Interviewer: Which two sequences do we start from?

Designer: The target is Gar1, an archaeal H/ACA RNA-protein complex protein from Sulfolobaceae, possibly only one domain of it: MTRSRLIELGTYEKKTLKNKYLIKANKNDYVHLNPIGKIIIDEQGKRVAKVIDVIGNINEPYILAYPLTEDEPKTKLYLEITNRESKKRRNRR
The binder is a nanobody, numbered sequentially along the chain shown: QVQLQESGGGLVQAGGSLRLSCAASGSVTNILSRTWYRQAPGKQREWVATMFSSGRTNYASSVEGRFTLSRDNAKNTVYLQMNSLKPEDTAVYYCNLIRNGELYWGQGTQVTVSS

Interviewer: Where on the target does the binder sit?

Designer: The site combines a strand, Thr2 to Leu6, with strand residues Ile41, Tyr78 and Glu80, the loop from Asp42 to Lys46, and Met1. It offers greasy patches, exposed backbone and charges of both signs. Structures and binding effects here are all computed predictions; none has been measured in a laboratory.

Interviewer: The first variant has two replacements, leucine 32 to tryptophan in CDR1 and asparagine 96 to lysine in CDR3. What do the old residues touch?

Designer: That can't be said, because the starting design has no reliably predicted placement on the target. The variant is inferior by the score, and the start stays the best design so far. It has no dependable placement either, so the contacts offer no reason.

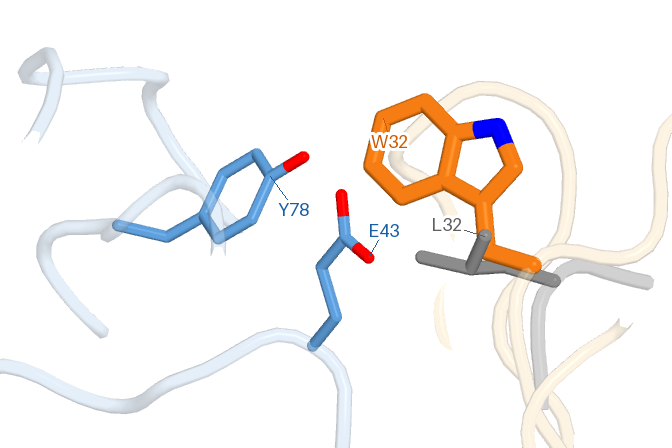
Leucine 32 to tryptophan, with the old side chain gray, the new one orange and target residues Glu43 and Tyr78 blue. In every panel, a dashed line is a polar contact in that particular model; the description keeps to bonds found in a majority of the models.

Interviewer: Next, leucine 32 to tyrosine, together with tyrosine 104 to serine in CDR3. Any known contacts beforehand?

Designer: None that can be trusted, as the parent is still the starting design. This variant comes out behind in the prediction and is dropped. Its own placement is uncertain too, so neither replacement can be singled out.

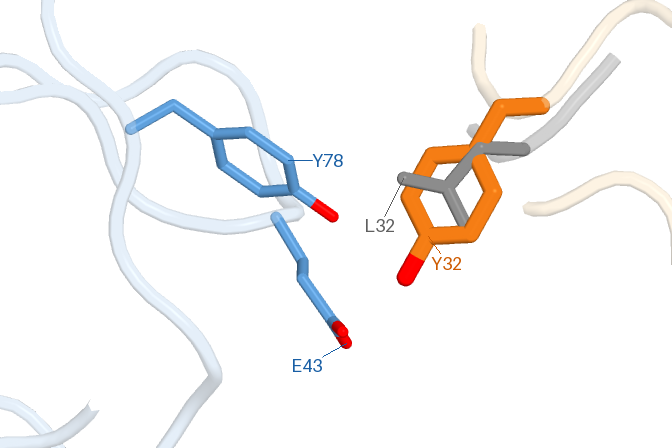
Leucine 32 to tyrosine, with target residues Glu43 and Tyr78 drawn.

Interviewer: Then a single replacement in CDR3, isoleucine 98 to leucine. That looks very conservative.

Designer: It is: both side chains are greasy and similar in size, and the old one's contacts are again unknown. Even so, predicted affinity is lower, and the start is kept. With no firm placement before or after, the reason stays open.

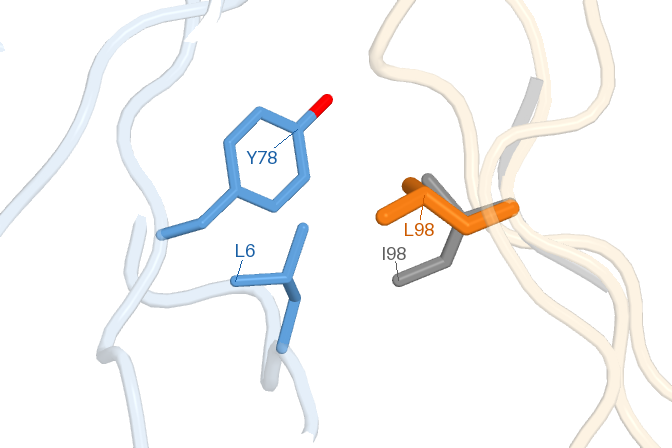
Isoleucine 98 to leucine, the old binder laid onto the new pose, with target residues Leu6 and Tyr78 drawn.

Interviewer: Now two CDR3 replacements, glycine 101 to leucine and tyrosine 104 to phenylalanine. What changes chemically?

Designer: Position 101 gains a greasy side chain where glycine has none, and position 104 loses a hydroxyl. The old contacts are unknown. Computed binding goes up by a large margin, and both replacements are carried forward. The model now places the binder with confidence: Leu101 rests against the target's Leu6 and Tyr78 and shares a backbone-to-backbone hydrogen bond with Leu6, while Phe104 lies against Arg3. Leucine's greasy surface probably suits Leu6 and Tyr78, but the pair was tested together, so the gain can't be divided.

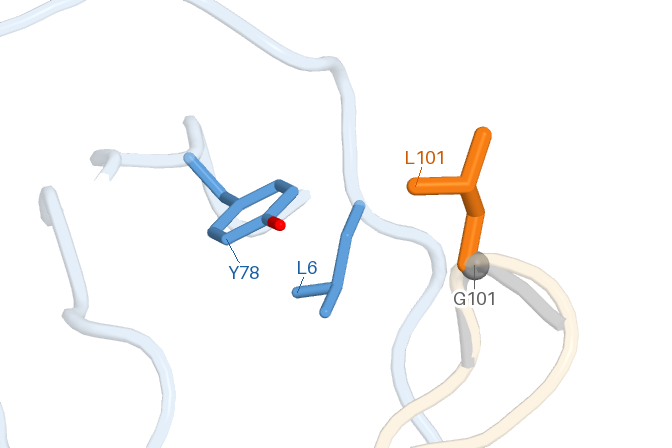
Glycine 101 to leucine, with target residues Leu6 and Tyr78 drawn.

Interviewer: On that new parent, leucine 103 to glutamate, also in CDR3. What does the leucine do?

Designer: It nestles against the target's Leu6, and its backbone hydrogen-bonds with the backbone of Ser4. The replacement is predicted to weaken binding severely, so it is not kept. The confident placement disappears with it. A likely reason is that a charged side chain is a poor match for greasy Leu6.

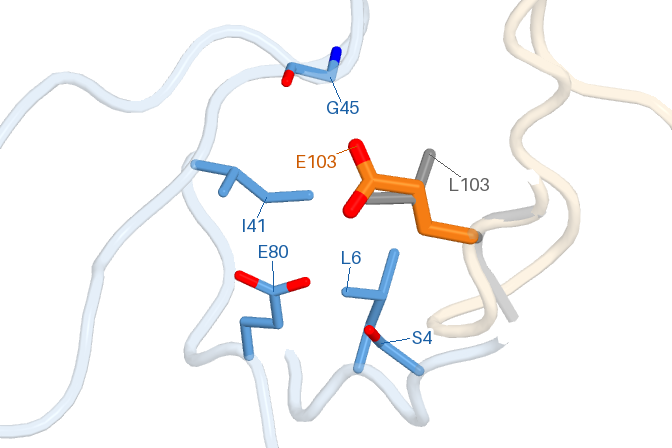
Leucine 103 to glutamate, the variant laid onto the earlier design's pose, with target residues Ser4, Leu6, Ile41, Gly45 and Glu80 drawn.

Interviewer: The next variant pairs isoleucine 31 to serine in CDR1 with asparagine 58 to arginine in CDR2. Are those at the interface?

Designer: Only at its edge. Ile31 has no lasting contact with the target, and Asn58 just grazes Gln44. Yet the variant is far inferior by the score and is set aside. Ser31 still touches nothing steadily, and Arg58 only brushes Gln44, so the contacts don't account for so large a loss.

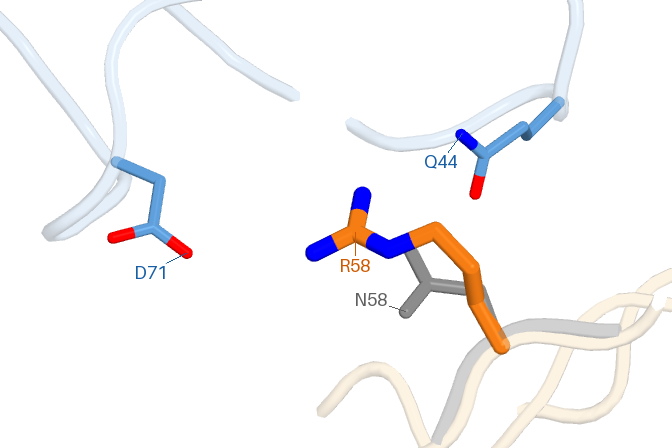
Asparagine 58 to arginine, the old binder laid onto the new pose, with target residues Gln44 and Asp71 drawn.

Interviewer: Back to CDR1, with leucine 32 to aspartate. What is the leucine touching now that the placement is clear?

Designer: It leans on the target's Glu43 and Tyr78. With aspartate there, the variant falls far behind in the prediction, and Leu32 stays. No trustworthy placement remains. Aspartate's negative charge probably sits badly near Glu43, which is also negative.

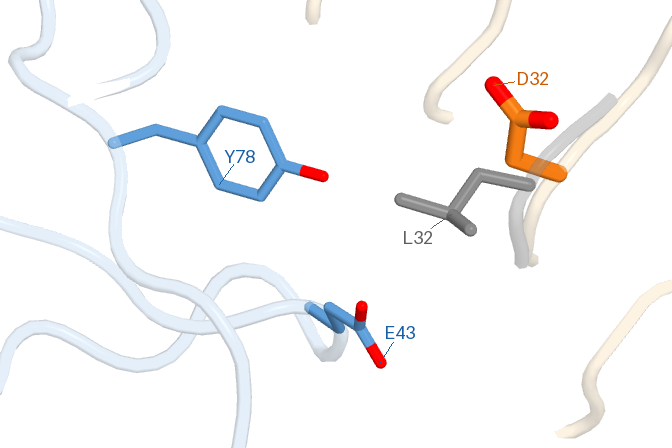
Leucine 32 to aspartate, with target residues Glu43 and Tyr78 drawn.

Interviewer: And leucine 103 to threonine? That one brings no charge.

Designer: No, but threonine is smaller and more polar than the leucine that covers the target's Leu6. Predicted affinity is much lower, and the parent is retained. Confidence in the placement is lost again, so the new contacts are unknown. Losing greasy surface beside Leu6 is the likeliest cause.

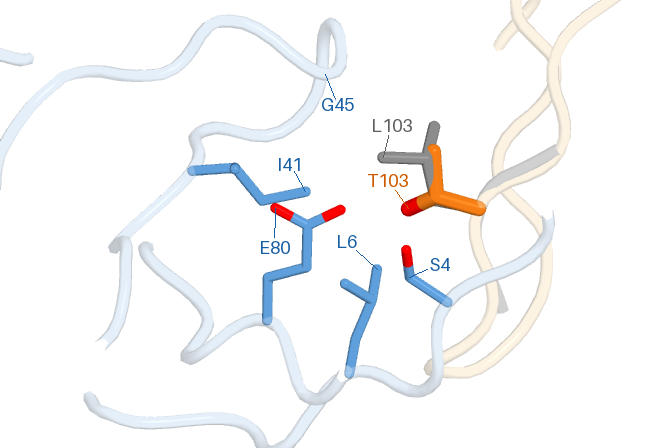
Leucine 103 to threonine, the variant laid onto the earlier design's pose, with target residues Ser4, Leu6, Ile41, Gly45 and Glu80 drawn.

Interviewer: Now leucine 32 to threonine combined with leucine 101 to asparagine. Both leucines touch the target?

Designer: Yes. Leu32 meets Glu43 and Tyr78; Leu101 covers Leu6 and Tyr78 and has its backbone bond with Leu6. The variant is inferior by the score, plainly though not drastically, and goes no further. Thr32 keeps Glu43 but loses Tyr78, while Asn101 keeps only the backbone bond. Less greasy contact is a plausible reason, though the two effects can't be separated.

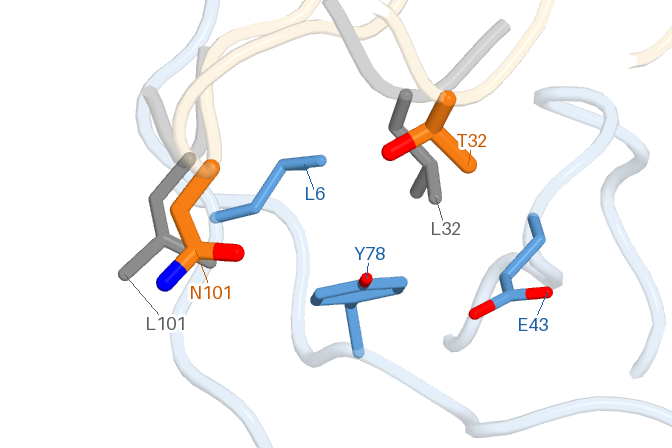
Leucine 101 to asparagine and leucine 32 to threonine, with target residues Leu6, Glu43 and Tyr78 drawn.

Interviewer: Next, phenylalanine 104 to glutamate, an aromatic ring swapped for a negative charge. What is the ring doing?

Designer: It lies against the target's Arg3. Computed binding stays about level, so the parent is retained. Glu104 still touches Arg3 and adds a salt bridge to it, and the backbone of the binder's Val2 gains a hydrogen bond to Arg3. The new charge attraction may simply offset the loss of the ring.

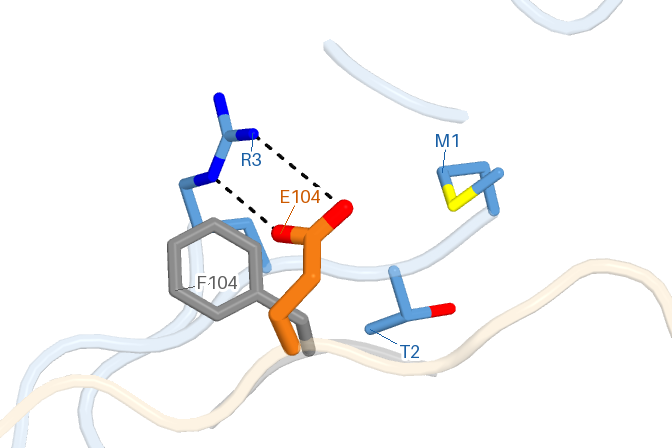
Phenylalanine 104 to glutamate, with target residues Met1, Thr2 and Arg3 drawn.

Interviewer: Two neighbors in CDR1 come next: leucine 32 to phenylalanine and serine 33 to alanine. What would be given up?

Designer: Leu32's contact with Glu43 and Tyr78, and a hydrogen bond from Ser33's side chain to the backbone of Glu43. Together the replacements are predicted to weaken binding greatly, and neither is adopted. The placement is no longer dependable. Alanine cannot make that side-chain hydrogen bond, which may contribute, but the bulkier ring at 32 is not tested separately.

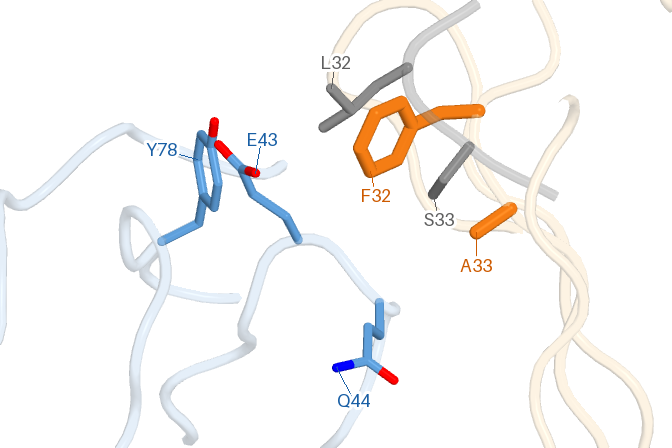
Leucine 32 to phenylalanine and serine 33 to alanine, with target residues Glu43, Gln44 and Tyr78 drawn.

Interviewer: Then arginine 34 to methionine, still in CDR1. Does the arginine reach the target?

Designer: Not in any lasting way. The variant comes out ahead in the prediction, and methionine 34 joins the best design so far. Met34 doesn't reach the target either, and a contact between the binder's Gln3 and the target's Met1 is lost. Nothing at the interface explains the gain.

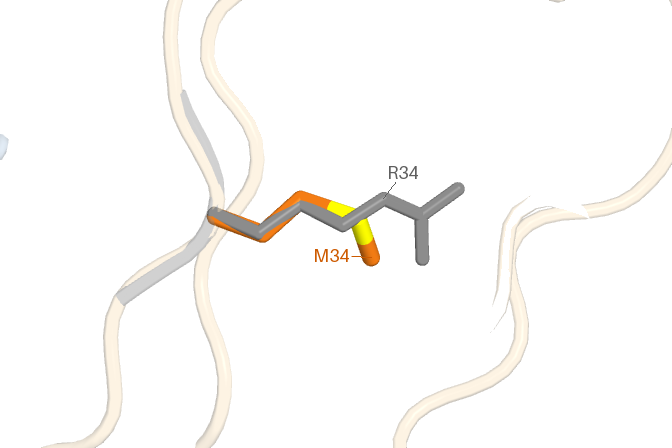
Arginine 34 to methionine, with no target residue close enough to be drawn.

Interviewer: On that parent, arginine 99 to histidine and phenylalanine 104 to tyrosine, both in CDR3. What are the old roles?

Designer: Arg99 has no steady contact, and Phe104 rests on the target's Arg3. Predicted affinity is essentially unchanged, so neither replacement is taken up. His99 also lacks a steady contact, while Tyr104 touches Met1 as well as Arg3. Tyrosine keeps the aromatic ring, which may be why so little shifts.

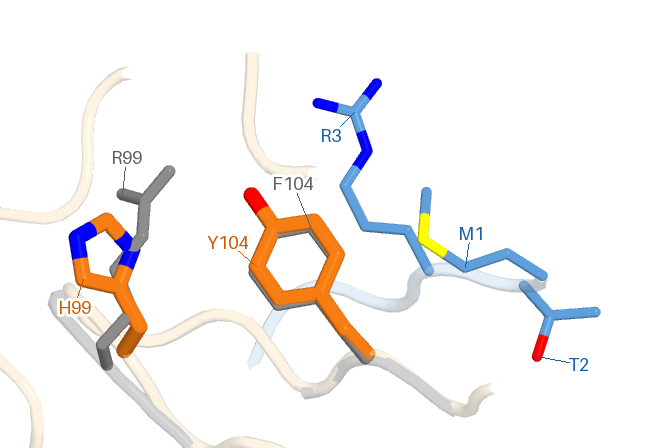
Phenylalanine 104 to tyrosine and arginine 99 to histidine, with target residues Met1, Thr2 and Arg3 drawn.

Interviewer: The next variant joins threonine 35 to histidine in CDR1 with leucine 103 to glutamate. What do those two hold?

Designer: Thr35's side chain hydrogen-bonds to the backbone of Gln44, and Leu103 has its contact with Leu6 and backbone bond with Ser4. The variant is far behind by the score and is rejected, with no reliable placement left. Glutamate 103 alone gave a similarly large loss on the earlier parent, so it probably matters here too; histidine's share is unknown.

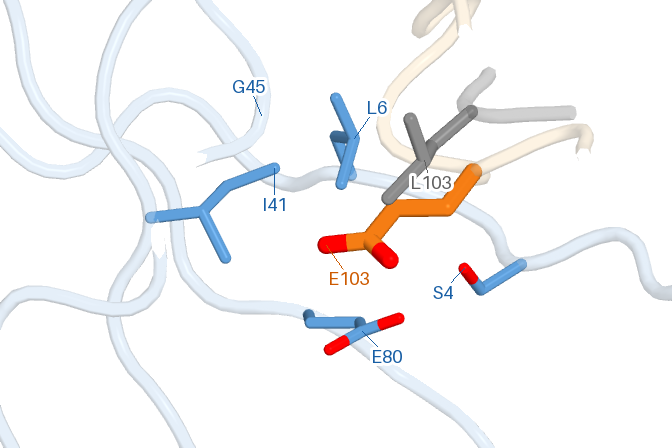
Leucine 103 to glutamate, the variant laid onto the earlier design's pose, with target residues Ser4, Leu6, Ile41, Gly45 and Glu80 drawn.

Interviewer: Now asparagine 58 to proline in CDR2. Is there much to lose?

Designer: Little: Asn58 only skims Gln44. The replacement is predicted to strengthen binding, and proline 58 is carried forward. Pro58 has no steady contact, and the binder's Trp47 also lets go of Gln44. The contacts therefore don't explain the improvement.

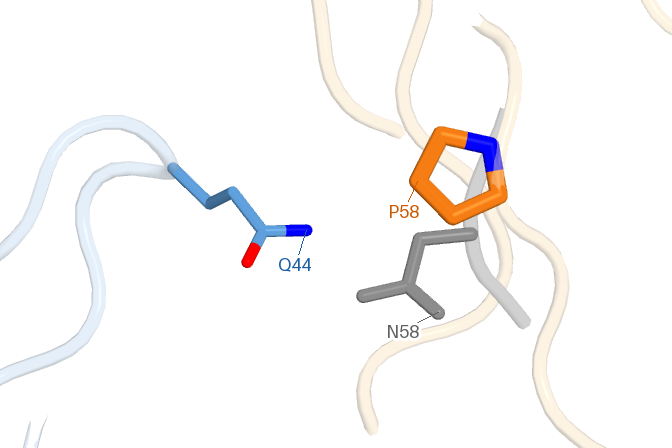
Asparagine 58 to proline, with target residue Gln44 drawn.

Interviewer: And isoleucine 98 to tyrosine, in CDR3?

Designer: Ile98 lies against Glu43 and Gln44 in the target's loop. With tyrosine, computed binding goes down sharply, and isoleucine stays. The confident placement is gone. Tyrosine is larger and more polar, and may not fit the space isoleucine fills.

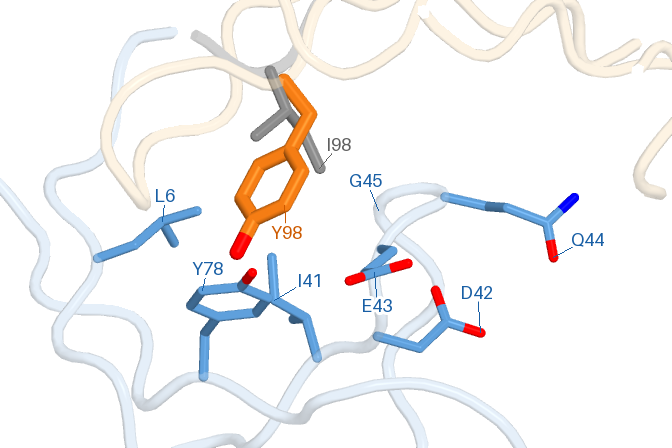
Isoleucine 98 to tyrosine, the variant laid onto the earlier design's pose, with target residues Leu6, Ile41, Asp42, Glu43, Gln44, Gly45 and Tyr78 drawn.

Interviewer: So which design is the overall best?

Designer: The one carrying leucine 101, phenylalanine 104, methionine 34 and proline 58, predicted to bind far better than the start: QVQLQESGGGLVQAGGSLRLSCAASGSVTNILSMTWYRQAPGKQREWVATMFSSGRTPYASSVEGRFTLSRDNAKNTVYLQMNSLKPEDTAVYYCNLIRNLELFWGQGTQVTVSS

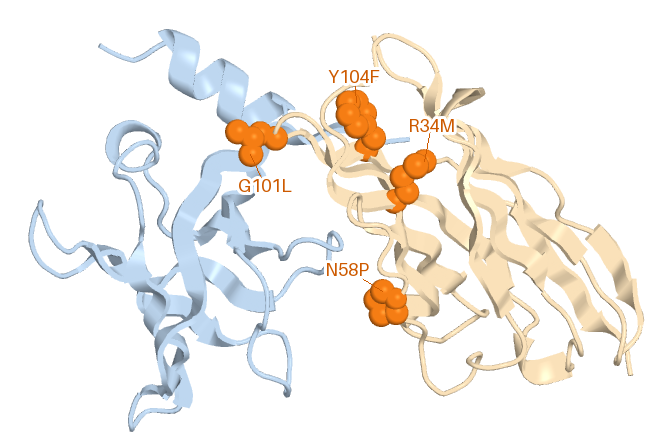
The whole final complex, target pale blue and binder pale orange, with the side chains that differ from the start as orange spheres.

Interviewer: What does this target want from a binder?

Designer: The predictions favor a greasy CDR3 along the first strand. Leu103 reaches Leu6, Ile41 and Gly45, and both glutamate and threonine there cost a great deal. Leu101 covers Leu6 and Tyr78; leucine looks better than glycine or asparagine, though each comparison included a second replacement. The backbones of 101, 103 and Trp105 also bond with those of Leu6, Ser4 and Thr2.

Interviewer: And around the loop?

Designer: Medium-sized greasy side chains are favored: Ile98 against Glu43 and Gln44, and Leu32 against Glu43. No substitute tried at either position helps, and a negative charge at 32 is best avoided. Polar side chains serve the loop too: Ser33 bonds to the backbone of Glu43, Tyr37 and Asn96 to that of Gln44, and Thr50 to Gln44 itself. Keeping them seems prudent, though none is tested alone.

Interviewer: Where is there freedom?

Designer: At 104, beside Arg3, phenylalanine and glutamate score alike, and tyrosine does too when paired with histidine 99. Glu102 forms a salt bridge with Arg3, so a negative charge suits that spot, though it is never varied. Methionine 34 and proline 58 are favored without touching the target, a reminder that contacts alone don't explain every prediction.